Designing an antibody against an archaeal S-adenosylmethionine decarboxylase

Target, S-adenosylmethionine decarboxylase from a Thorarchaeota archaeon: MMSLGVSVLIDLFGVTDPRPHQADWWERTLEDAVRVAGLTEIGLLAHQFPDQLHPGAGGLGHERPGGATAVALLAESHISVHTWPEFGRVLVDILTCGSNMDVDAVADLIEKSVPHTDMVVTRVPRGGDHE

Starting antibody Fv: VH: QVQLVQSGAEVKKPGASVKVSCKASGYTNTSLAISWVRQAPGQGLEWMGVISYFGRTNYAQKLQGRVTMTTDTSTSTAYMELRSLRSDDTAVYYCARVVSGAAMVWGQGTTVTVSS VL: DIQMTQSPSSLSASVGDRVTITCRASEDIYNLLSWYQQKPGKAPKLLIYADDILHTGVPSRFSGSGSGTDFTLTISSLQPEDFATYYCQQGYKIWTFGQGTKLEIK

Co-folded model of the target and the binder:
Amino acid sequence: MMSLGVSVLIDLFGVTDPRPHQADWWERTLEDAVRVAGLTEIGLLAHQFPDQLHPGAGGLGHERPGGATAVALLAESHISVHTWPEFGRVLVDILTCGSNMDVDAVADLIEKSVPHTDMVVTRVPRGGDHE
Amino acid sequence: QVQLVQSGAEVKKPGASVKVSCKASGYTNTSLAISWVRQAPGQGLEWMGVISYFGRTNYAQKLQGRVTMTTDTSTSTAYMELRSLRSDDTAVYYCARVVSGAAMVWGQGTTVTVSS
Amino acid sequence: DIQMTQSPSSLSASVGDRVTITCRASEDIYNLLSWYQQKPGKAPKLLIYADDILHTGVPSRFSGSGSGTDFTLTISSLQPEDFATYYCQQGYKIWTFGQGTKLEIK
């Protein structure tokens, strides 16, 4: 009847500030998110994608800035992040055990920490009864 | 582009209540963080409170006990109810979409007049 | 509560002038400062957020600068449509607004 968990999906648009596209920035931000969520961190992994050269016509190549991906593994959940600097996008996924009341605190932290022009927050019940 | 559309003007007597709605067009099945701000005639902007994505509220201390903010995620609508109205509650009431610590999108405003 | 003090309270200027409005926070708000323009009878309109990021559709003559506690809105070449009231707002804690700066045509 009740869901086993909840996914909170946070899509950030218009993220032109370079800082939220860096892995070390997300290491710090995810540690803060775990703290405000009131949860225990089991592990954290962050990866910085290198800038990429994109060949242009007539020798006018340019670099495509690299983004970051990160995951915080928690006792009852996880928080993951993936960024696309070329689109100014950051996607944050939270999977938690449904009764975790600190999801507002995480969403509020993300909203304040990452300069953006729009933020879409969706809640999806997971693993419940289905037909 | 997202728009916030508020309910129409209200005329109330002291002691009554008012409930203002704020519908976010262009979103369905999404959680809203909505701040409410009012402006008395000829005055500056006064923050009233905020309702976060999943229903946590934080109210201006001046209004604590008289204000209730709610949301209905299925209709993408936020509500602000102010009770025990006084003449100094006469103002234009705005809802605003919270984005990056700012009021990124404003409703058109709802004039509430409190007079005996 | 974090108090936001705007200066000046009012300002007269001519089309083409460079205009500067300042906002001071009573404590560190990092870069969580925004600027709004409001014309009579209208809702406020966001100009600048996160200290210095220009909101979409806002003319490039508007710019923001500062950090911590001291912030500045600059209009590089004033246009007739810029006569309005301007507010700063901090979003670090519960929101607070500056008292406003009325910009009038000289």
């Amino acid at each position: 009847m009740m869901s086993l968990g909840v996914s909170v999906l946070i899509d950030l648009f218009g993220v032109t500030d370079p800082r939220p596209h860096q892995a070390d920035w997300w290491e710090r931000t995810l540690e803060d998110a775990v703290r405000v969520a009131g949860l225990t961190e089991i592990g954290l992994l962050a990866h910085q994608f290198p800038d990429q050269l994109h060949p242009g016509a007539g020798g006018l190549g340019h670099e495509r800035p690299g983004g970051a991906t990160a995951v915080a593994l928690l006792a009852e959940s996880h928080i993951s992040v993936h960024t696309w600097p070329e689109f100014g996008r950051v996607l944050v996924d939270i999977l938690t055990c449904g009764s975790n009341m600190d999801v507002d605190a995480v969403a509020d932290l993300i909203e304040k920490s990452v300069p953006h022009t729009d933020m879409v927050v969706t809640r999806v019940p997971r693993g419940g009864d289905h037909e | 582009q997202v728009q916030l559309v508020q309910s129409g003007a209200e005329v109330k007597k002291p002691g009554a209540s008012v409930k203002v709605s704020c519908k976010a067009s262009g979103y369905t099945n999404t959680s809203l963080a909505i701040s409410w701000v009012r402006q008395a005639p000829g005055q500056g902007l006064e923050w009233m409170g905020v309702i976060s994505y999943f229903g946590r509220t934080n109210y201006a201390q001046k209004l604590q006990g008289r204000v209730t903010m709610t949301t209905d995620t299925s209709t993408s609508t936020a509500y602000m109810e102010l009770r025990s109205l006084r003449s100094d509650d006469t103002a234009v009431y705005y809802c605003a979409r919270v984005v990056s610590g700012a009021a990124m999108v404003w409703g058109q405003g709802t004039t509430v007049t409190v007079s005996s | 509560d974090i108090q936001m003090t705007q200066s000046p309270s009012s300002l007269s200027a001519s089309v083409g002038d460079r205009v500067t409005i300042t906002c001071r926070a009573s404590e560190d708000i990092y870069n969580l400062l925004s600027w709004y323009q409001q014309k009579p009878g209208k809702a406020p309109k966001l100009l600048i957020y996160a200290d210095d990021i220009l909101h979409t559709g806002v003319p490039s003559r508007f710019s923001g600068s500062g950090s911590g506690t001291d912030f500045t809105l600059t209009i590089s070449s004033l246009q007739p449509e810029d006569f309005a009231t301007y507010y700063c707002q901090q979003g670090y804690k519960i929101w607070t607004f500056g008292q406003g700066t009325k910009l009038e045509i000289k």

The site spans a target helix from V103 to K112, a strand from T117 to R123, the loop between them, and nearby residues such as V8 and D102. Antibody residues carry H: for the heavy chain or L: for the light chain and are numbered sequentially along each; unprefixed residues belong to the target. Every structure and binding outcome here is computed, not measured.

Problem: What does H:R97W, in CDR-H3, do to the starting design?

Solution: Predicted affinity decreases sharply. The arginine forms a salt bridge with D118 and a hydrogen bond to the M119 backbone, whereas the tryptophan variant cannot be placed reliably on the target. Losing the positive charge opposite D118 is a likely cause, and the bulky ring may add to it.

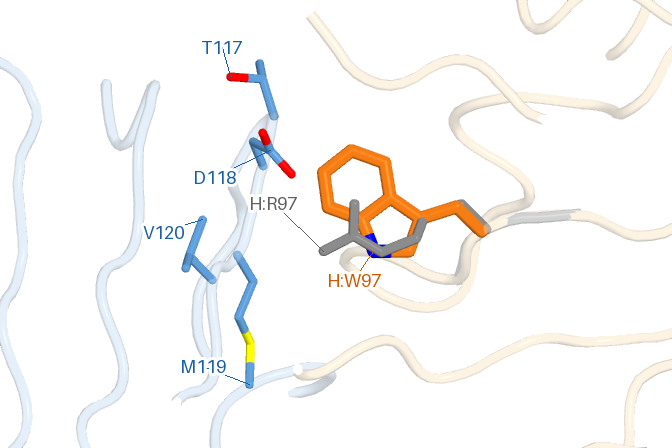
H:R97W near D118 and M119, with the variant laid onto the earlier pose, the old side chain gray, the new one orange and target residues blue. Each close-up shows one of several predicted models, with close polar atoms joined by dashes; the description keeps to bonds found in a majority of the models.

Problem: How does histidine fare at the same position, in H:R97H?

Solution: Computed binding goes down, though less steeply than with tryptophan. Again no dependable pose emerges. Histidine can donate hydrogen bonds, but it is shorter than arginine and mostly neutral, so it probably cannot replace the link to D118. H:R97 stays.

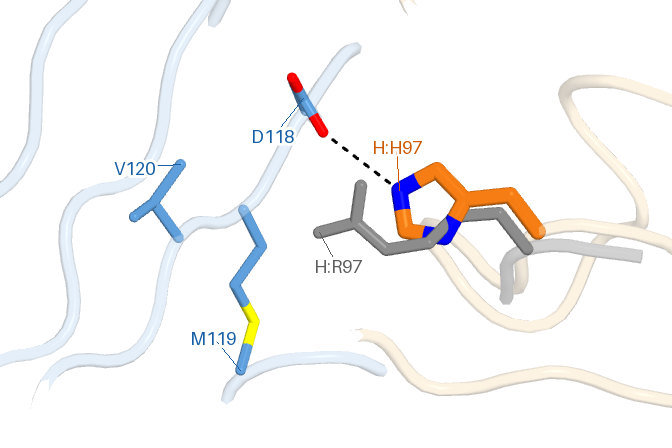
H:R97H beside target residues D118, M119 and V120.

Problem: What follows from H:V99T, further along CDR-H3?

Solution: This mutation is expected to enhance affinity. Threonine has nearly the shape of valine and keeps its packing against H116 and T117, while its backbone gains a hydrogen bond to E111. Elsewhere, L:Y49 loses contact with H116. The new bond does not use the hydroxyl, so the benefit may come from a subtle adjustment of the loop. This variant becomes the best design so far.

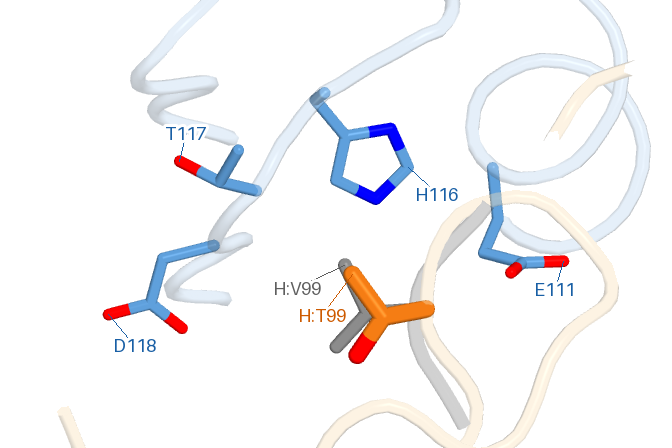
H:V99T with E111, H116, T117 and D118 of the target.

Problem: What happens when H:F54G removes a side chain from CDR-H2?

Solution: Computed binding drops a long way. The phenylalanine lies between the target's helix and strands, touching V8, V103, D104, V121 and R123. With glycine, the position of the antibody becomes uncertain. The ring probably acts as an anchor by covering the hydrophobic patch made by the valines.

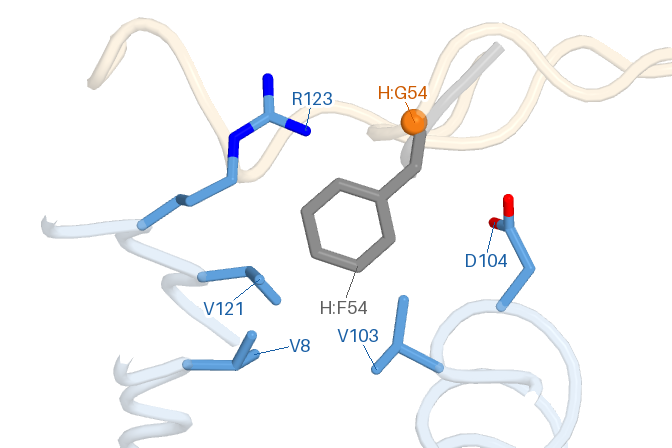
H:F54G among V8, V103, D104, V121 and R123, with the variant laid onto the earlier pose.

Problem: And what of an aliphatic side chain there, in H:F54I?

Solution: Here too predicted affinity decreases greatly, and no trustworthy pose is found. Hydrophobicity alone seems insufficient: branched isoleucine presumably lacks the reach and flat face that let phenylalanine span the patch from V8 to R123. H:F54 is retained.

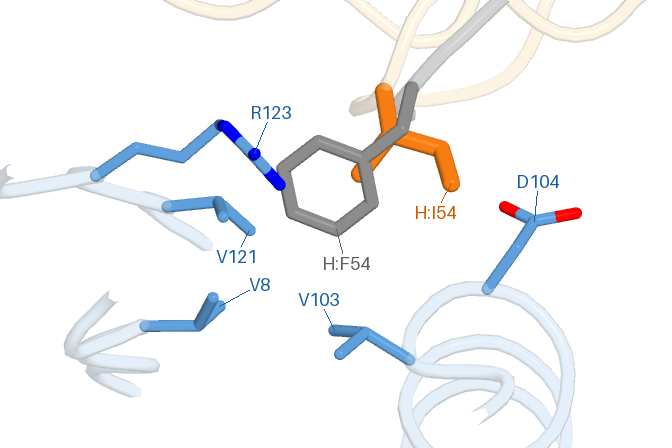
H:F54I facing V8, V103, D104, V121 and R123.

Problem: How does the design respond to H:T99F in CDR-H3?

Solution: The mutation is expected to reduce affinity severely. Threonine rests against H116 and T117 and bonds to E111 through its backbone; with phenylalanine, the complex has no well-defined arrangement. Since both valine and threonine fit, the space probably admits only a compact side chain.

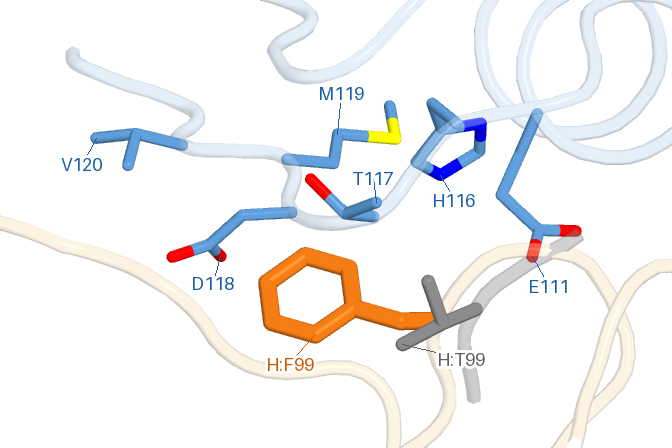
H:T99F near E111 and the target stretch from H116 to V120.

Problem: What is the effect of H:G101H, in the same loop?

Solution: There is a large fall in computed binding. The glycine backbone hydrogen-bonds to E111, and the histidine variant yields no credible pose. A ring may crowd the helix, or the loop may need a backbone shape that glycine adopts most easily. The glycine stays.

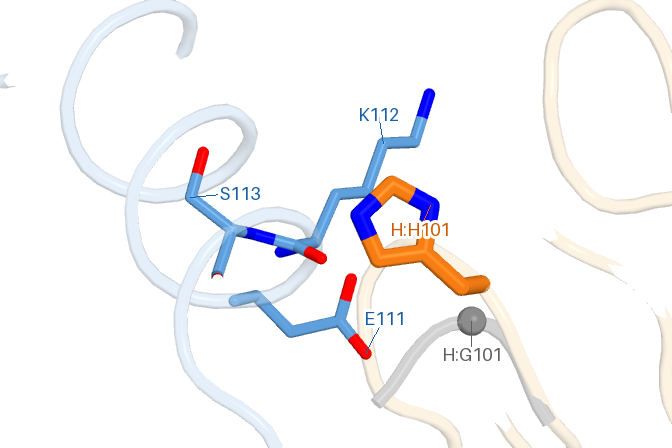
H:G101H next to E111, K112 and S113, with the variant laid onto the earlier pose.

Problem: What does L:L32V, in CDR-L1, change?

Solution: Predicted affinity increases. Leucine packs against K112, which the shorter valine only grazes. H:Y53 gains contact with E111, while the backbone hydrogen bonds from H:S31 to V121 and from H:S100 to H116 disappear. These contacts do not readily explain the gain, though a smaller residue may let the antibody settle differently. The mutation joins H:V99T in the best design so far.

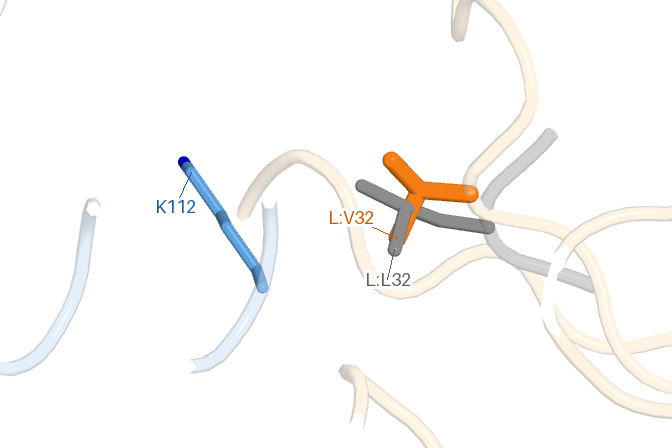
L:L32V opposite target residue K112.

Problem: How does H:Y53F, which removes a hydroxyl from CDR-H2, affect binding?

Solution: Computed binding goes up. Like the tyrosine, phenylalanine packs against E111, M119 and V121. It also recovers contacts seen in the starting design: packing on A107 and a backbone hydrogen bond to D104. Nearby, H:T30 and H:S31 regain their hydrogen bonds to the V121 backbone, and H:S31 packs on V121 again. A plain ring may sit better on this largely nonpolar surface, where a hydroxyl would be costly to bury. H:Y53F is carried forward with H:V99T and L:L32V.

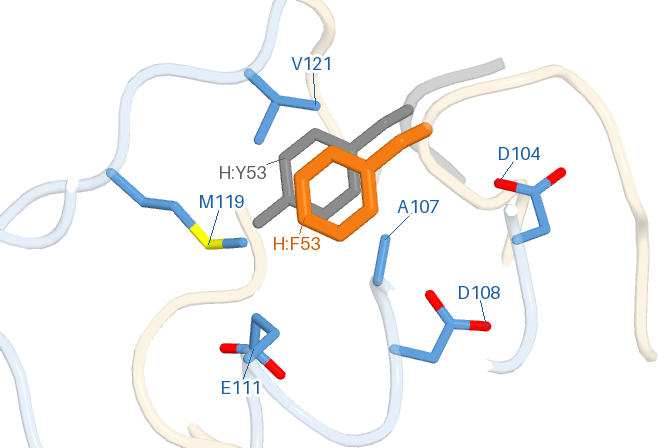
H:Y53F surrounded by D104, A107, D108, E111, M119 and V121.

Problem: What comes of H:R56S, also in CDR-H2?

Solution: Predicted affinity decreases steeply. In the best design so far, the arginine forms salt bridges with D102 and D108, packs against D104 and A105, and bonds to D104 through its backbone. Serine offers only a hydrogen bond to D104. H:S52 gains one to D104 as well, but H:T30 and H:S31 lose their bonds to V121. Neutral hydrogen bonds seem a poor substitute for a positive charge on this acidic patch.

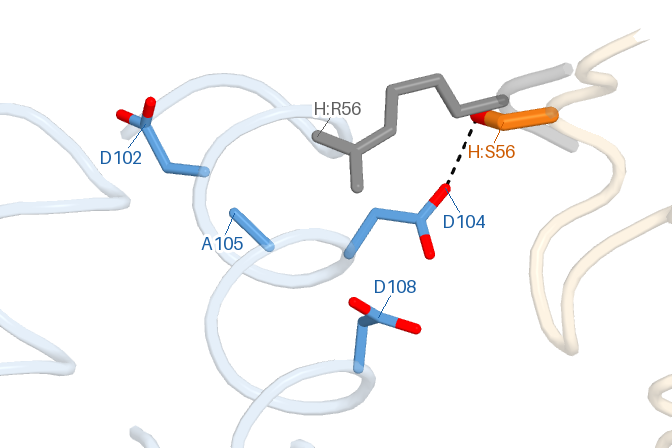
H:R56S with D102, D104, A105 and D108.

Problem: How does the larger ring of H:F53W compare?

Solution: It is expected to reduce affinity. Tryptophan still touches A107, E111, M119 and V121, but the backbone hydrogen bond to D104 goes. So do the hydrogen bonds from H:T30 and H:S31 to V121, and the packing of H:S52 against D104. The extra bulk may push neighboring residues out of position, and H:F53 remains.

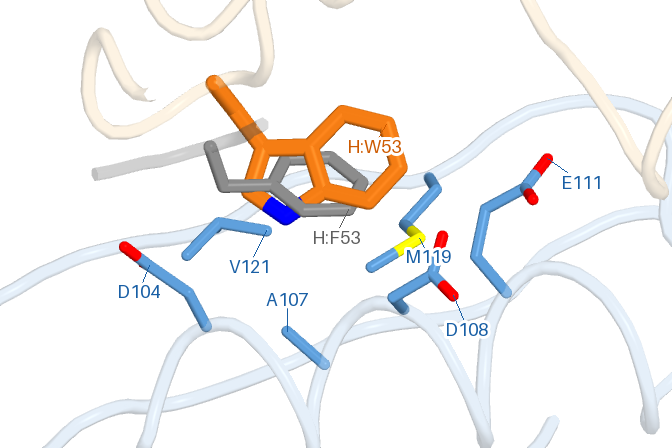
H:F53W against D104, A107, D108, E111, M119 and V121.

Problem: What does H:T30S do in CDR-H1?

Solution: Computed binding is essentially unchanged. Serine, like threonine, packs against V120 and hydrogen-bonds to the V121 backbone, suggesting that the methyl group contributes little. The best design so far keeps its threonine.

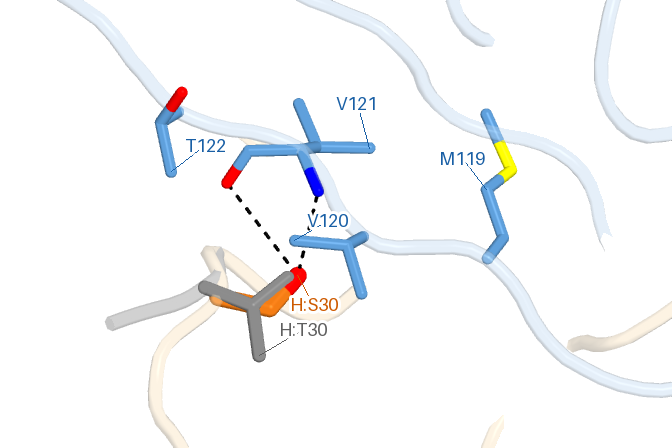
H:T30S alongside the target strand from M119 to T122.

Problem: What is the result of H:S100A, in CDR-H3?

Solution: Predicted affinity decreases. Alanine preserves the backbone hydrogen bond to E111 but loses those that serine makes to both the backbone and side chain of H116. The hydroxyl therefore appears to help secure the target's loop, and H:S100 is kept.

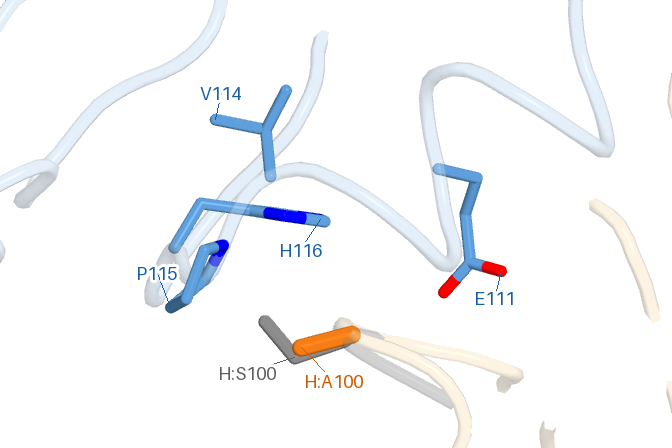
H:S100A near E111, V114, P115 and H116.

Problem: How does an aromatic residue fare in H:R56F?

Solution: Computed binding goes down heavily. The salt bridges with D102 and D108 vanish, phenylalanine finds no consistent partner, and the antibody shifts on the target. H:S52 loses its contacts with D104 and D108, and H:T30 its hydrogen bond to V121. Together with the serine variant, this suggests that the position needs arginine's charge and reach, which bulk cannot replace.

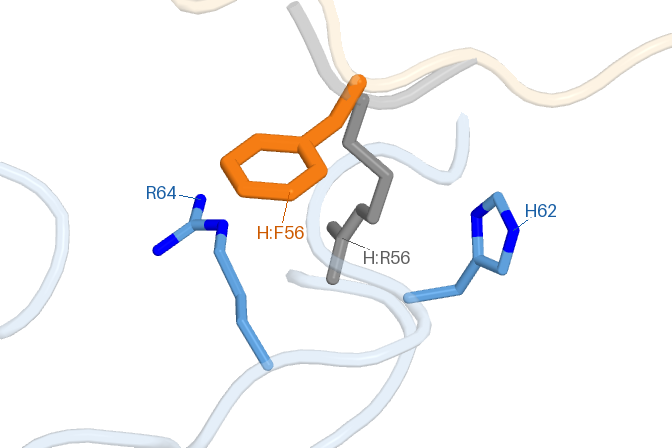
H:R56F near target residues H62 and R64, with the old binder laid onto the new pose.

The best design overall combines H:Y53F, H:V99T and L:L32V. Its predicted affinity is far higher than that of the starting antibody, and its interface is modelled with confidence.

Final antibody Fv: VH: QVQLVQSGAEVKKPGASVKVSCKASGYTNTSLAISWVRQAPGQGLEWMGVISFFGRTNYAQKLQGRVTMTTDTSTSTAYMELRSLRSDDTAVYYCARVTSGAAMVWGQGTTVTVSS VL: DIQMTQSPSSLSASVGDRVTITCRASEDIYNVLSWYQQKPGKAPKLLIYADDILHTGVPSRFSGSGSGTDFTLTISSLQPEDFATYYCQQGYKIWTFGQGTKLEIK

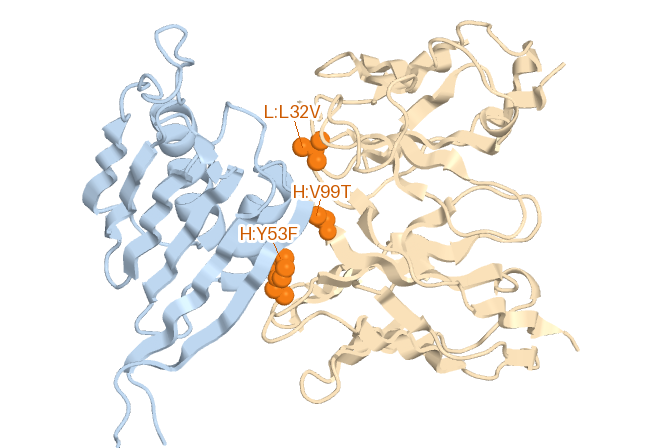
The whole final complex, with the target pale blue, the binder pale orange and side chains that differ from the start as orange spheres.

For this target, the predictions favor a hydrophobic center flanked by positive charges. Phenylalanine suits H:54, over V8, V103 and V121, and also H:53, over A107, M119 and V121. Arginine is preferred at H:56, facing D102 and D108, and at H:97, facing D118. Along E111 and H116, they favor small residues: threonine at H:99, serine at H:100 and glycine at H:101. Either threonine or serine serves at H:30, and valine is preferred to leucine at L:32. The changes to avoid, by the same predictions, are replacing either arginine, giving up the ring at H:54, enlarging H:53 to tryptophan, removing the H:100 hydroxyl, and putting rings at H:99 or H:101.